Nanobody variants against a winged helix DNA-binding domain-containing protein

The target is a winged helix DNA-binding domain-containing protein from Chloroflexota.

Target sequence: MSELNSVIHQPIRLQIMSLVTSLDGEMHIEFTYLQKILQVTAGNLGAHLRKLEDEGFISIQKTFLSRKPHTYIETTPLGHQAFAEHVAALADILQQTPITKLDESN

Starting nanobody, numbered sequentially rather than by an antibody scheme: EVQLVESGGGLVQPGRSLTLSCAASGFNVSIDRMGWYRQAPGKQRELVAAIFRELINYADSVKGRFTISRDNAKNSIYLQMNSLRPEDTALYYCAAKKIYNPGYTYWGQGTQVTVSS

Modelled complex:
Amino acid sequence: MSELNSVIHQPIRLQIMSLVTSLDGEMHIEFTYLQKILQVTAGNLGAHLRKLEDEGFISIQKTFLSRKPHTYIETTPLGHQAFAEHVAALADILQQTPITKLDESN
Amino acid sequence: EVQLVESGGGLVQPGRSLTLSCAASGFNVSIDRMGWYRQAPGKQRELVAAIFRELINYADSVKGRFTISRDNAKNSIYLQMNSLRPEDTALYYCAAKKIYNPGYTYWGQGTQVTVSS
Repeated sequence: MSELNSVIHQPIRLQIMSLVTSLDGEMHIEFTYLQKILQVTAGNLGAHLRKLEDEGFISIQKTFLSRKPHTYIETTPLGHQAFAEHVAALADILQQTPITKLDESN
Repeated sequence: EVQLVESGGGLVQPGRSLTLSCAASGFNVSIDRMGWYRQAPGKQRELVAAIFRELINYADSVKGRFTISRDNAKNSIYLQMNSLRPEDTALYYCAAKKIYNPGYTYWGQGTQVTVSS
């Protein structure tokens, strides 16, 4: 049985992990794009990304494209697995609701 | 409950164009990650193009020749393939990931594209 991940189980960090794992390394996501769709300040986003990076769940890469700084966010293999486990743990919790039968929710 | 149905494949000569379509039942193409993959005989399946909200990415081998697009009203994605080459010959798959289950990829049955003289 998977356990909830306390780092991922925060509204902004959950959304970050959902977005970056959907890209699966095949697409890059920029800091400014994340800020725009999550509707948070740059400082707030930076703090959340730092927390995820400290746990090894994401990689933050800074580069120059056309002489402009760009910050890209990617999930790591560890982050992908941690998010999948977290989602499984959430699903288990939801199956235990009083409205849903525990063993016959076909 | 979910279904991805590709169409538009065929046999064409090099330098010609084809448009692939994918009807995506049970997905929302405006928010779910959608894409086109291909698998040539004896090779691994590879990404051709992906679209996720405003983000679009292409494999290097198709940049400038292929264009992915979507039509939210028809809940469909498309792949416009121009300047086709024999090395584009492959089975082309529509693929999707739901925003709330990104660890799982749903696949269509595939549509064959053959580029030959």

No experiments stand behind these structures and outcomes; all are predictions.

1. Binder R33 hydrogen-bonds to the target's S22 backbone and pairs with its E26, while binder N57 contacts the E26 backbone and M27. How would binding shift with R33N+N57W? It is predicted to weaken, so the starting design remains the parent. No reliable pose emerges. Asparagine may be too short to replace arginine, or tryptophan too bulky at 57.

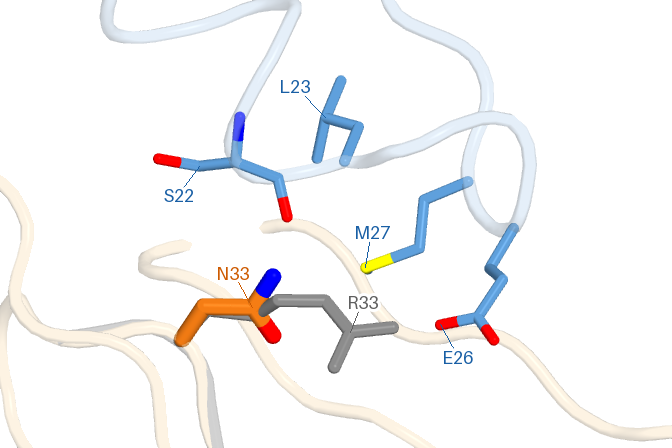
R33N on the parent's pose, with the old side chain gray, the new one orange, and target S22 and E26 blue. Here and below, any dashes link polar atoms that lie close in one sampled model; a bond that most other predictions lack is treated as absent in the text.

2. Binder R33 and K97 form salt bridges with target E26 and D24, and binder I51 has no lasting contact. Is binding up, down or flat after R33K+I51V+K97Y? About flat, by prediction, and the parent stays. Lysine keeps the bridge and backbone hydrogen bond at 33, suggesting that another long, positive side chain can serve. V51 grazes target M27, and Y97 gives up the D24 bridge, which may be dispensable.

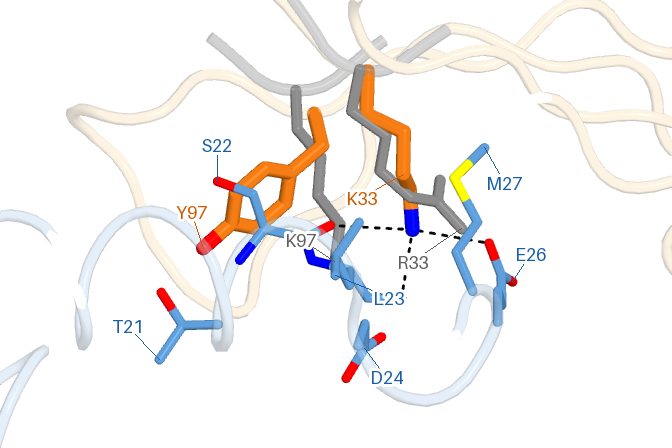
R33K+K97Y beside target S22, D24 and E26.

3. Binder F52 rests against target L19, S22, L23 and M27, near R33's salt bridge. Is R33L+I51F+F52L expected to increase affinity? No, a decrease is expected, and the candidate is dropped. Its placement is uncertain, but losing either the charge at 33 or the broad ring at 52 could be responsible.

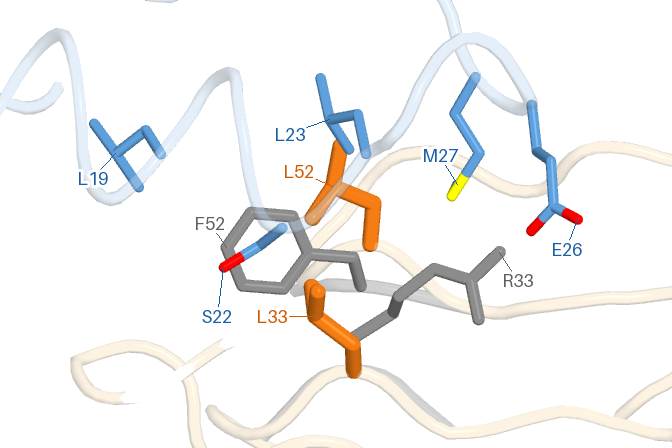
R33L+F52L on the parent's pose, near target L19, E26 and M27.

4. Binder E54 only brushes target Y33 and K36, and binder K98 has no regular partner. How does E54D+K98R affect the favourability of binding? It is essentially unaffected in the model, so neither substitution is kept. D54 meets target Y33 and hydrogen-bonds to it, while binder R33 loses its backbone hydrogen bond, perhaps an even trade.

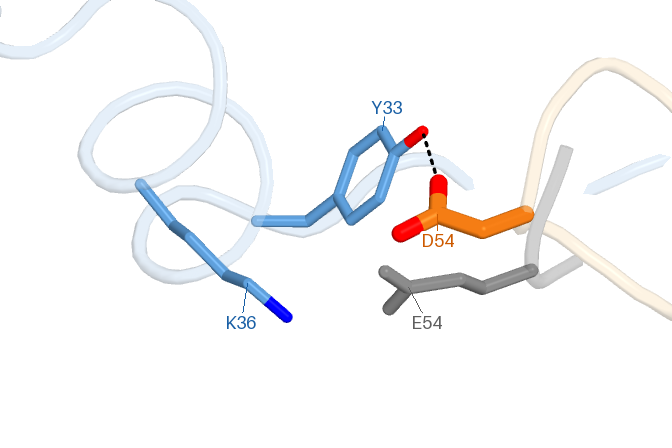
E54D beside target Y33 and K36.

5. Binder G103 grazes target H80, binder Y104 makes no lasting contact, and E54 is still loosely engaged. How would binding shift with E54D+G103S+Y104V? It is predicted to strengthen, and this becomes the parent. D54 bonds to target Y33 and K36, and S103 skims target T21, H80 and A84. Binder R53 and N101 also reach target I37 and V87. Since E54D brings no gain in the previous candidate, the CDR3 substitutions plausibly contribute.

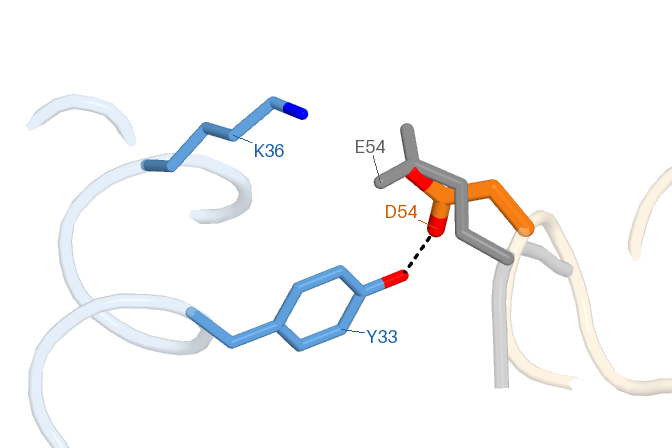
E54D with target residues Y33 and K36.

6. Binder P102 nestles among target S18, T21, S22 and F83, while binder R33 holds target E26. Up, down or flat after R33G+P102H? Predicted binding is far down, and the parent stays. No dependable pose is found. Glycine cannot form the salt bridge, and histidine may fit poorly where the compact proline sits.

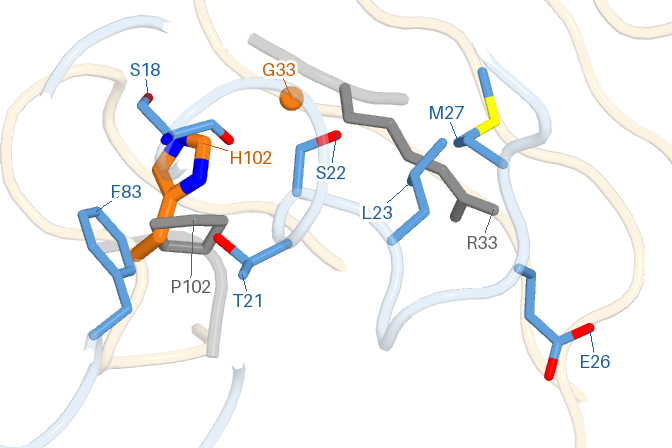
R33G+P102H near target S18, S22, E26 and F83.

7. Binder D54 bonds to target Y33 and K36, and binder L55 leans on the same tyrosine. Is D54Y+L55I expected to raise affinity? No, it is expected to fall, and both substitutions are discarded. Y54 still touches the tyrosine but loses both polar links, while I55 shifts to target M27 and I29. Removing the negative charge beside K36 is one likely cost.

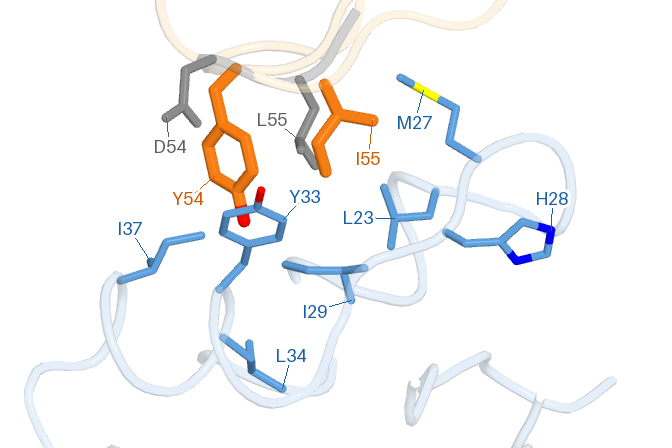
D54Y+L55I beside target M27, I29 and Y33.

8. Binder F52 covers target L19, S22, L23 and M27, while S103 only skims the target. What does F52V+S103T do to the favourability of binding? It goes up in the model, giving a new parent. T103 settles against target H80 and A84, and binder L55 gains target I29, although V52 retains only L19 and M27. Threonine's extra methyl group may outweigh the lost ring, but the two effects are not separated.

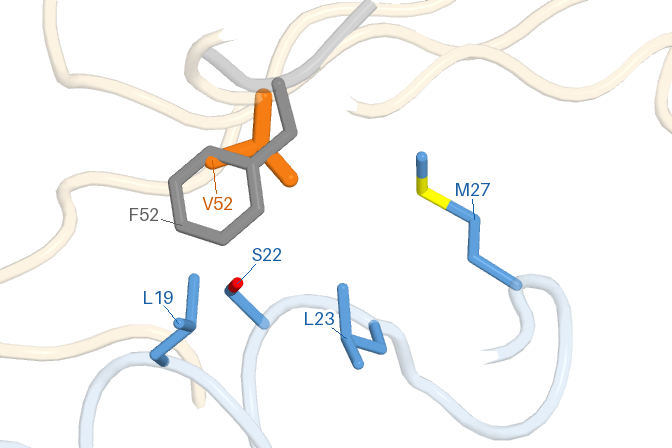
F52V among target L19, S22, L23 and M27.

9. Binder L55 lies against target I29 and Y33, and binder T103 against target H80 and A84. How would binding respond to L55I+T103A? It is predicted to weaken greatly, so the parent stands. I55 adds target L19 and M27, yet A103 hardly reaches H80 and binder D54 loses its hydrogen bond. Alanine may be too small, and isoleucine's branching may disturb CDR2.

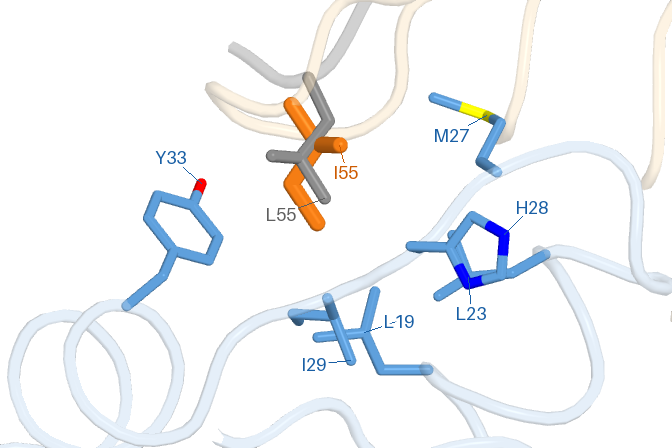
L55I near target L19, M27, I29 and Y33.

10. Binder V52 touches target L19 and M27, R53 grazes target L19, Y33 and I37, and D54 bonds to that tyrosine. Up, down or flat after V52F+R53Y+D54E? Up, by prediction, and all three are carried forward. F52 regains target S22 and L23, Y53 lies against the residues arginine only grazed, and E54 pairs with target K36 while its backbone bonds to target Y33. The two rings probably cover this largely hydrophobic patch more fully.

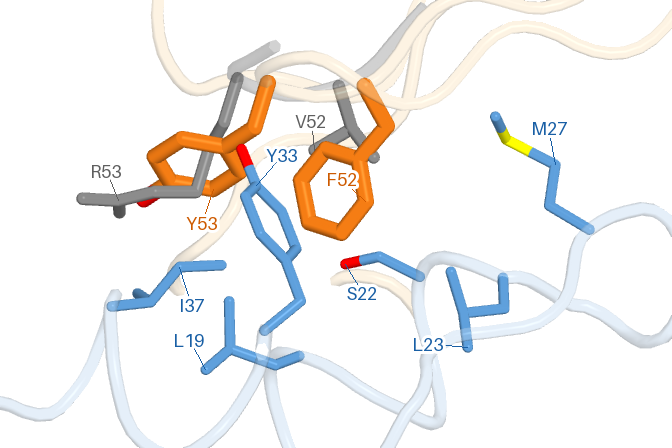
V52F+R53Y beside target L19, L23, Y33 and I37.

11. Binder Y53 spans target L19, Y33 and I37, while binder K98 has no stable contact. Should Y53R+K98L increase affinity? No, a large decrease is expected, and the parent is retained. R53 merely brushes target Y33, L98 skims target S22, and binder positions 52, 54 and 55 each lose a contact. This suggests that the tyrosine supports the surrounding CDR2 loop.

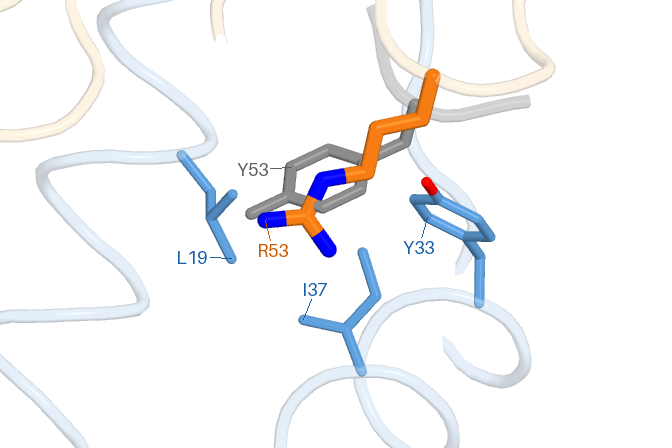
Y53R with target L19, Y33 and I37.

12. Binder E54 engages target Y33 and K36, I56 grazes target M27, and N57 bonds to the target's E26 backbone. How is the favourability of binding affected by E54M+I56L+N57W? It drops steeply in the model, and the candidate is set aside. With no trustworthy pose, the cause is unclear, though two polar side chains with target partners are gone.

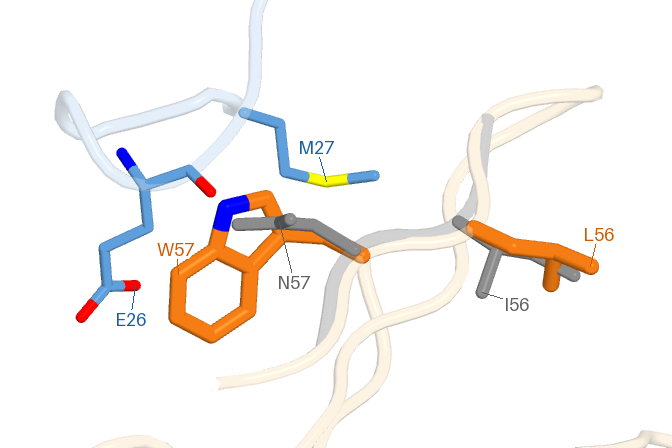
I56L+N57W on the parent's pose, near target E26 and M27.

13. Binder I51 grazes target M27, and the rings at 52 and 53 cover the patch around target L19. How would binding shift with I51L+F52Y+Y53F? It is predicted to weaken, leaving the parent in place. Y52 keeps its contacts and adds a hydrogen bond to target S22, but F53 loses target Y33 and I37. The hydroxyl therefore seems more useful at 53 than at 52.

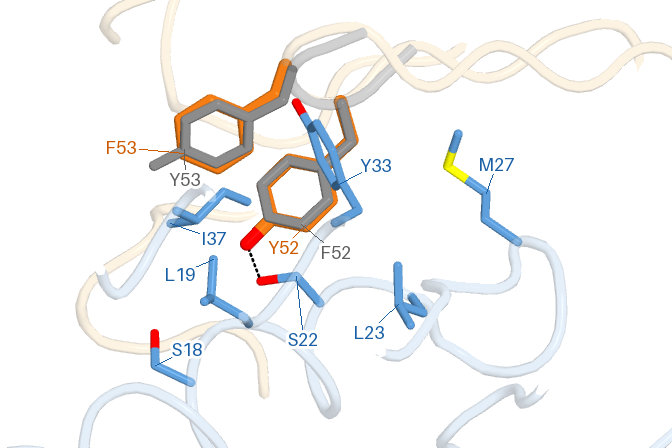
F52Y+Y53F beside target L19, S22, Y33 and I37.

14. Binder R33 holds target S22 and E26, next to the patch under binder F52 and Y53. Up, down or flat after R33I+F52M+Y53W? Far down, as computed, and nothing is kept. The binder cannot be placed reliably. Hydrophobic bulk may be a poor replacement for the salt bridge and the fit of the parent's rings.

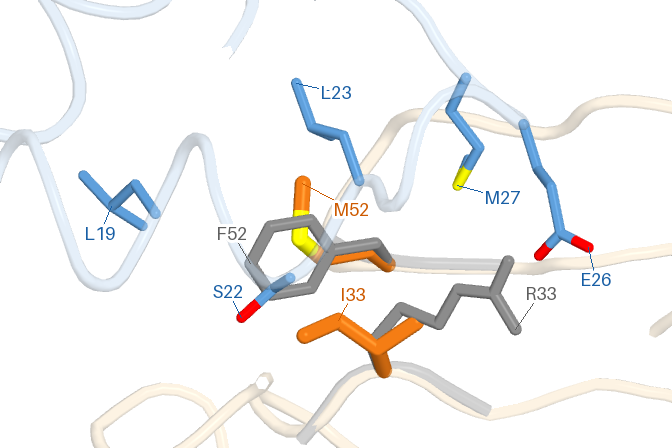
R33I+F52M on the parent's pose, near target S22, E26 and M27.

15. Binder R33 pairs with target E26, I51 skims target M27, and P102 sits between the target's S22 helix and F83. Is R33D+I51M+P102H expected to improve affinity? No, a large loss is expected, and the parent remains. The pose is unresolved, but aspartate could repel E26, and histidine may again crowd the proline's site.

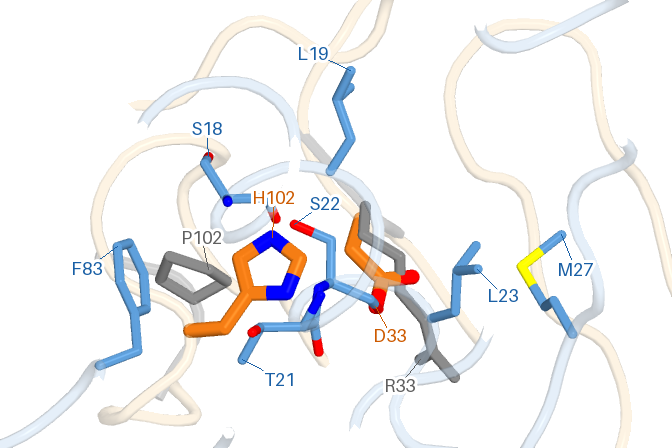
R33D+P102H on the parent's pose, near target S18, S22 and F83.

16. Binder I51 grazes target M27, L55 contacts target I29 and Y33, and K97 meets target S22 and D24. What happens to the favourability of binding with I51E+L55V+K97T? It falls sharply in the model, so the candidate is dropped. No firm pose is available to explain this. Position 51 usually points into a nanobody's core, where a charge could be disruptive, and valine shortens the reach of 55.

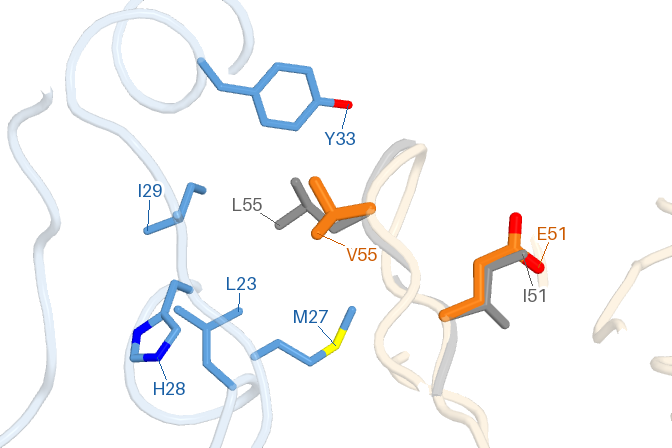
I51E+L55V on the parent's pose, near target M27, I29 and Y33.

17. Binder R33 and F52 both meet target S22, and binder T103 rests on target H80 and A84. How would binding change with R33N+F52N+T103F? It is predicted to weaken greatly, and the parent stays. The new contacts cannot be assigned. Losing both a charge and a ring is probably costly, and phenylalanine may be oversized at 103.

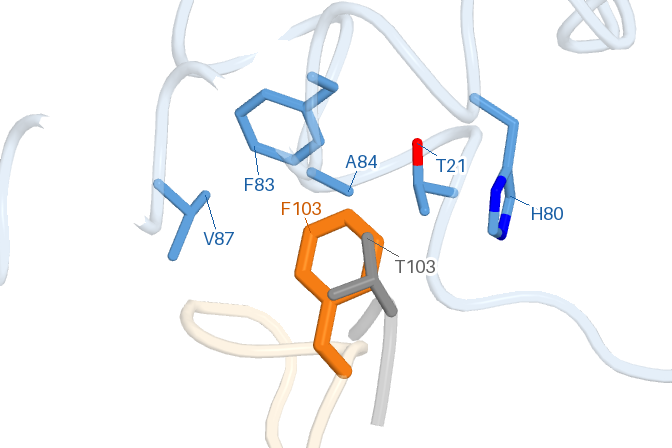
T103F near target H80, F83 and A84.

18. Binder S30 has no lasting contact, while binder F52 and Y53 cover target L19 and its neighbours. Up, down or flat after S30D+F52L+Y53R? Down, by prediction, and none is adopted. D30 finds no partner, L52 keeps only target M27, and R53 just grazes target Y33 and I37. Binder E54 also loses its salt bridge. Thinner coverage of the patch is the likely cause.

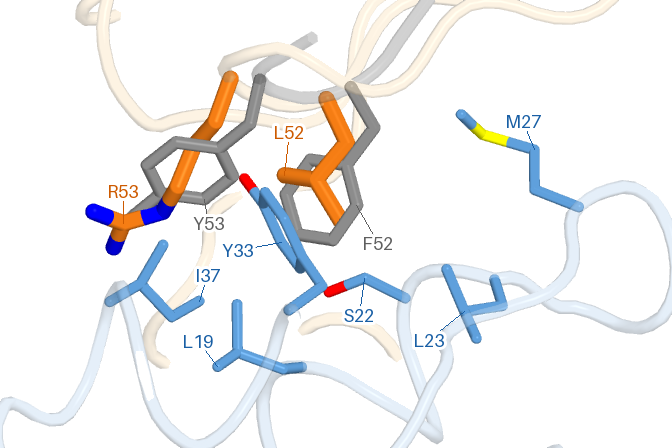
F52L+Y53R beside target L19, M27, Y33 and I37.

19. Binder Y100 brushes target S18 and V87, while P102 and T103 rest on the target helix bearing H80, F83 and A84. Is Y100F+P102R+T103A expected to increase affinity? No, a large decrease is expected, and the parent is unchanged. No convincing pose results. Arginine may not fit the proline's niche, and alanine probably gives up threonine's packing.

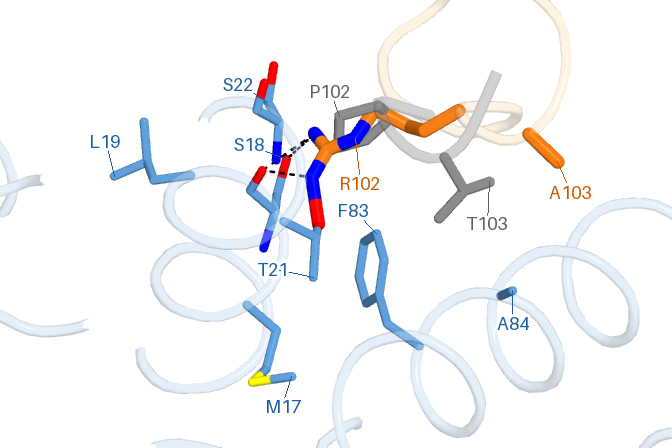
P102R+T103A near target S18, T21, F83 and A84.

The best design overall is candidate 10: EVQLVESGGGLVQPGRSLTLSCAASGFNVSIDRMGWYRQAPGKQRELVAAIFYELINYADSVKGRFTISRDNAKNSIYLQMNSLRPEDTALYYCAAKKIYNPTVTYWGQGTQVTVSS

It differs from the start by R53Y+G103T+Y104V and is predicted to bind far better, with moderate confidence in the modelled interface.

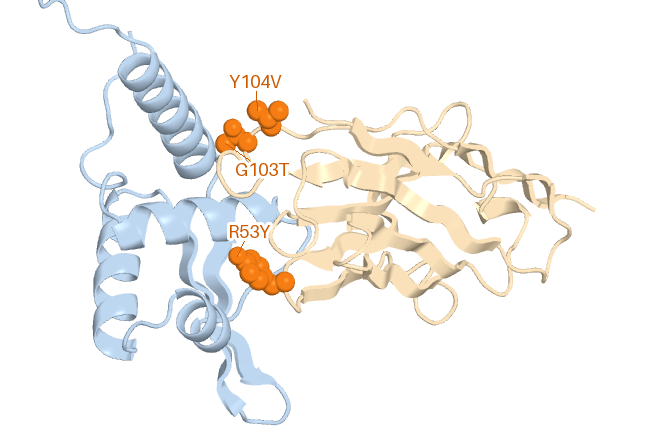
The final complex, with the target pale blue, the binder pale orange and side chains that differ from the start as orange spheres.

What does this target want from a binder? The predictions favor aromatic cover for target L19, L23, M27, Y33 and I37, supplied by binder F52 and Y53, with L55 alongside on target I29. Polar partners flank this patch: a long, positive side chain at binder 33 for target E26, binder Y37 and N57 hydrogen-bonding to that same residue, and an acid at 54 for target K36. In CDR3, they favor proline at 102 against target F83 and threonine at 103 against target H80 and A84. The bridge from binder K97 to target D24 appears less important.

The predictions argue against removing the charge at binder 33 or 54, replacing binder Y53, L55 or P102, putting tryptophan at 57, or shrinking 103 to alanine. These substitutions all come in combinations, so each individual preference remains an inference.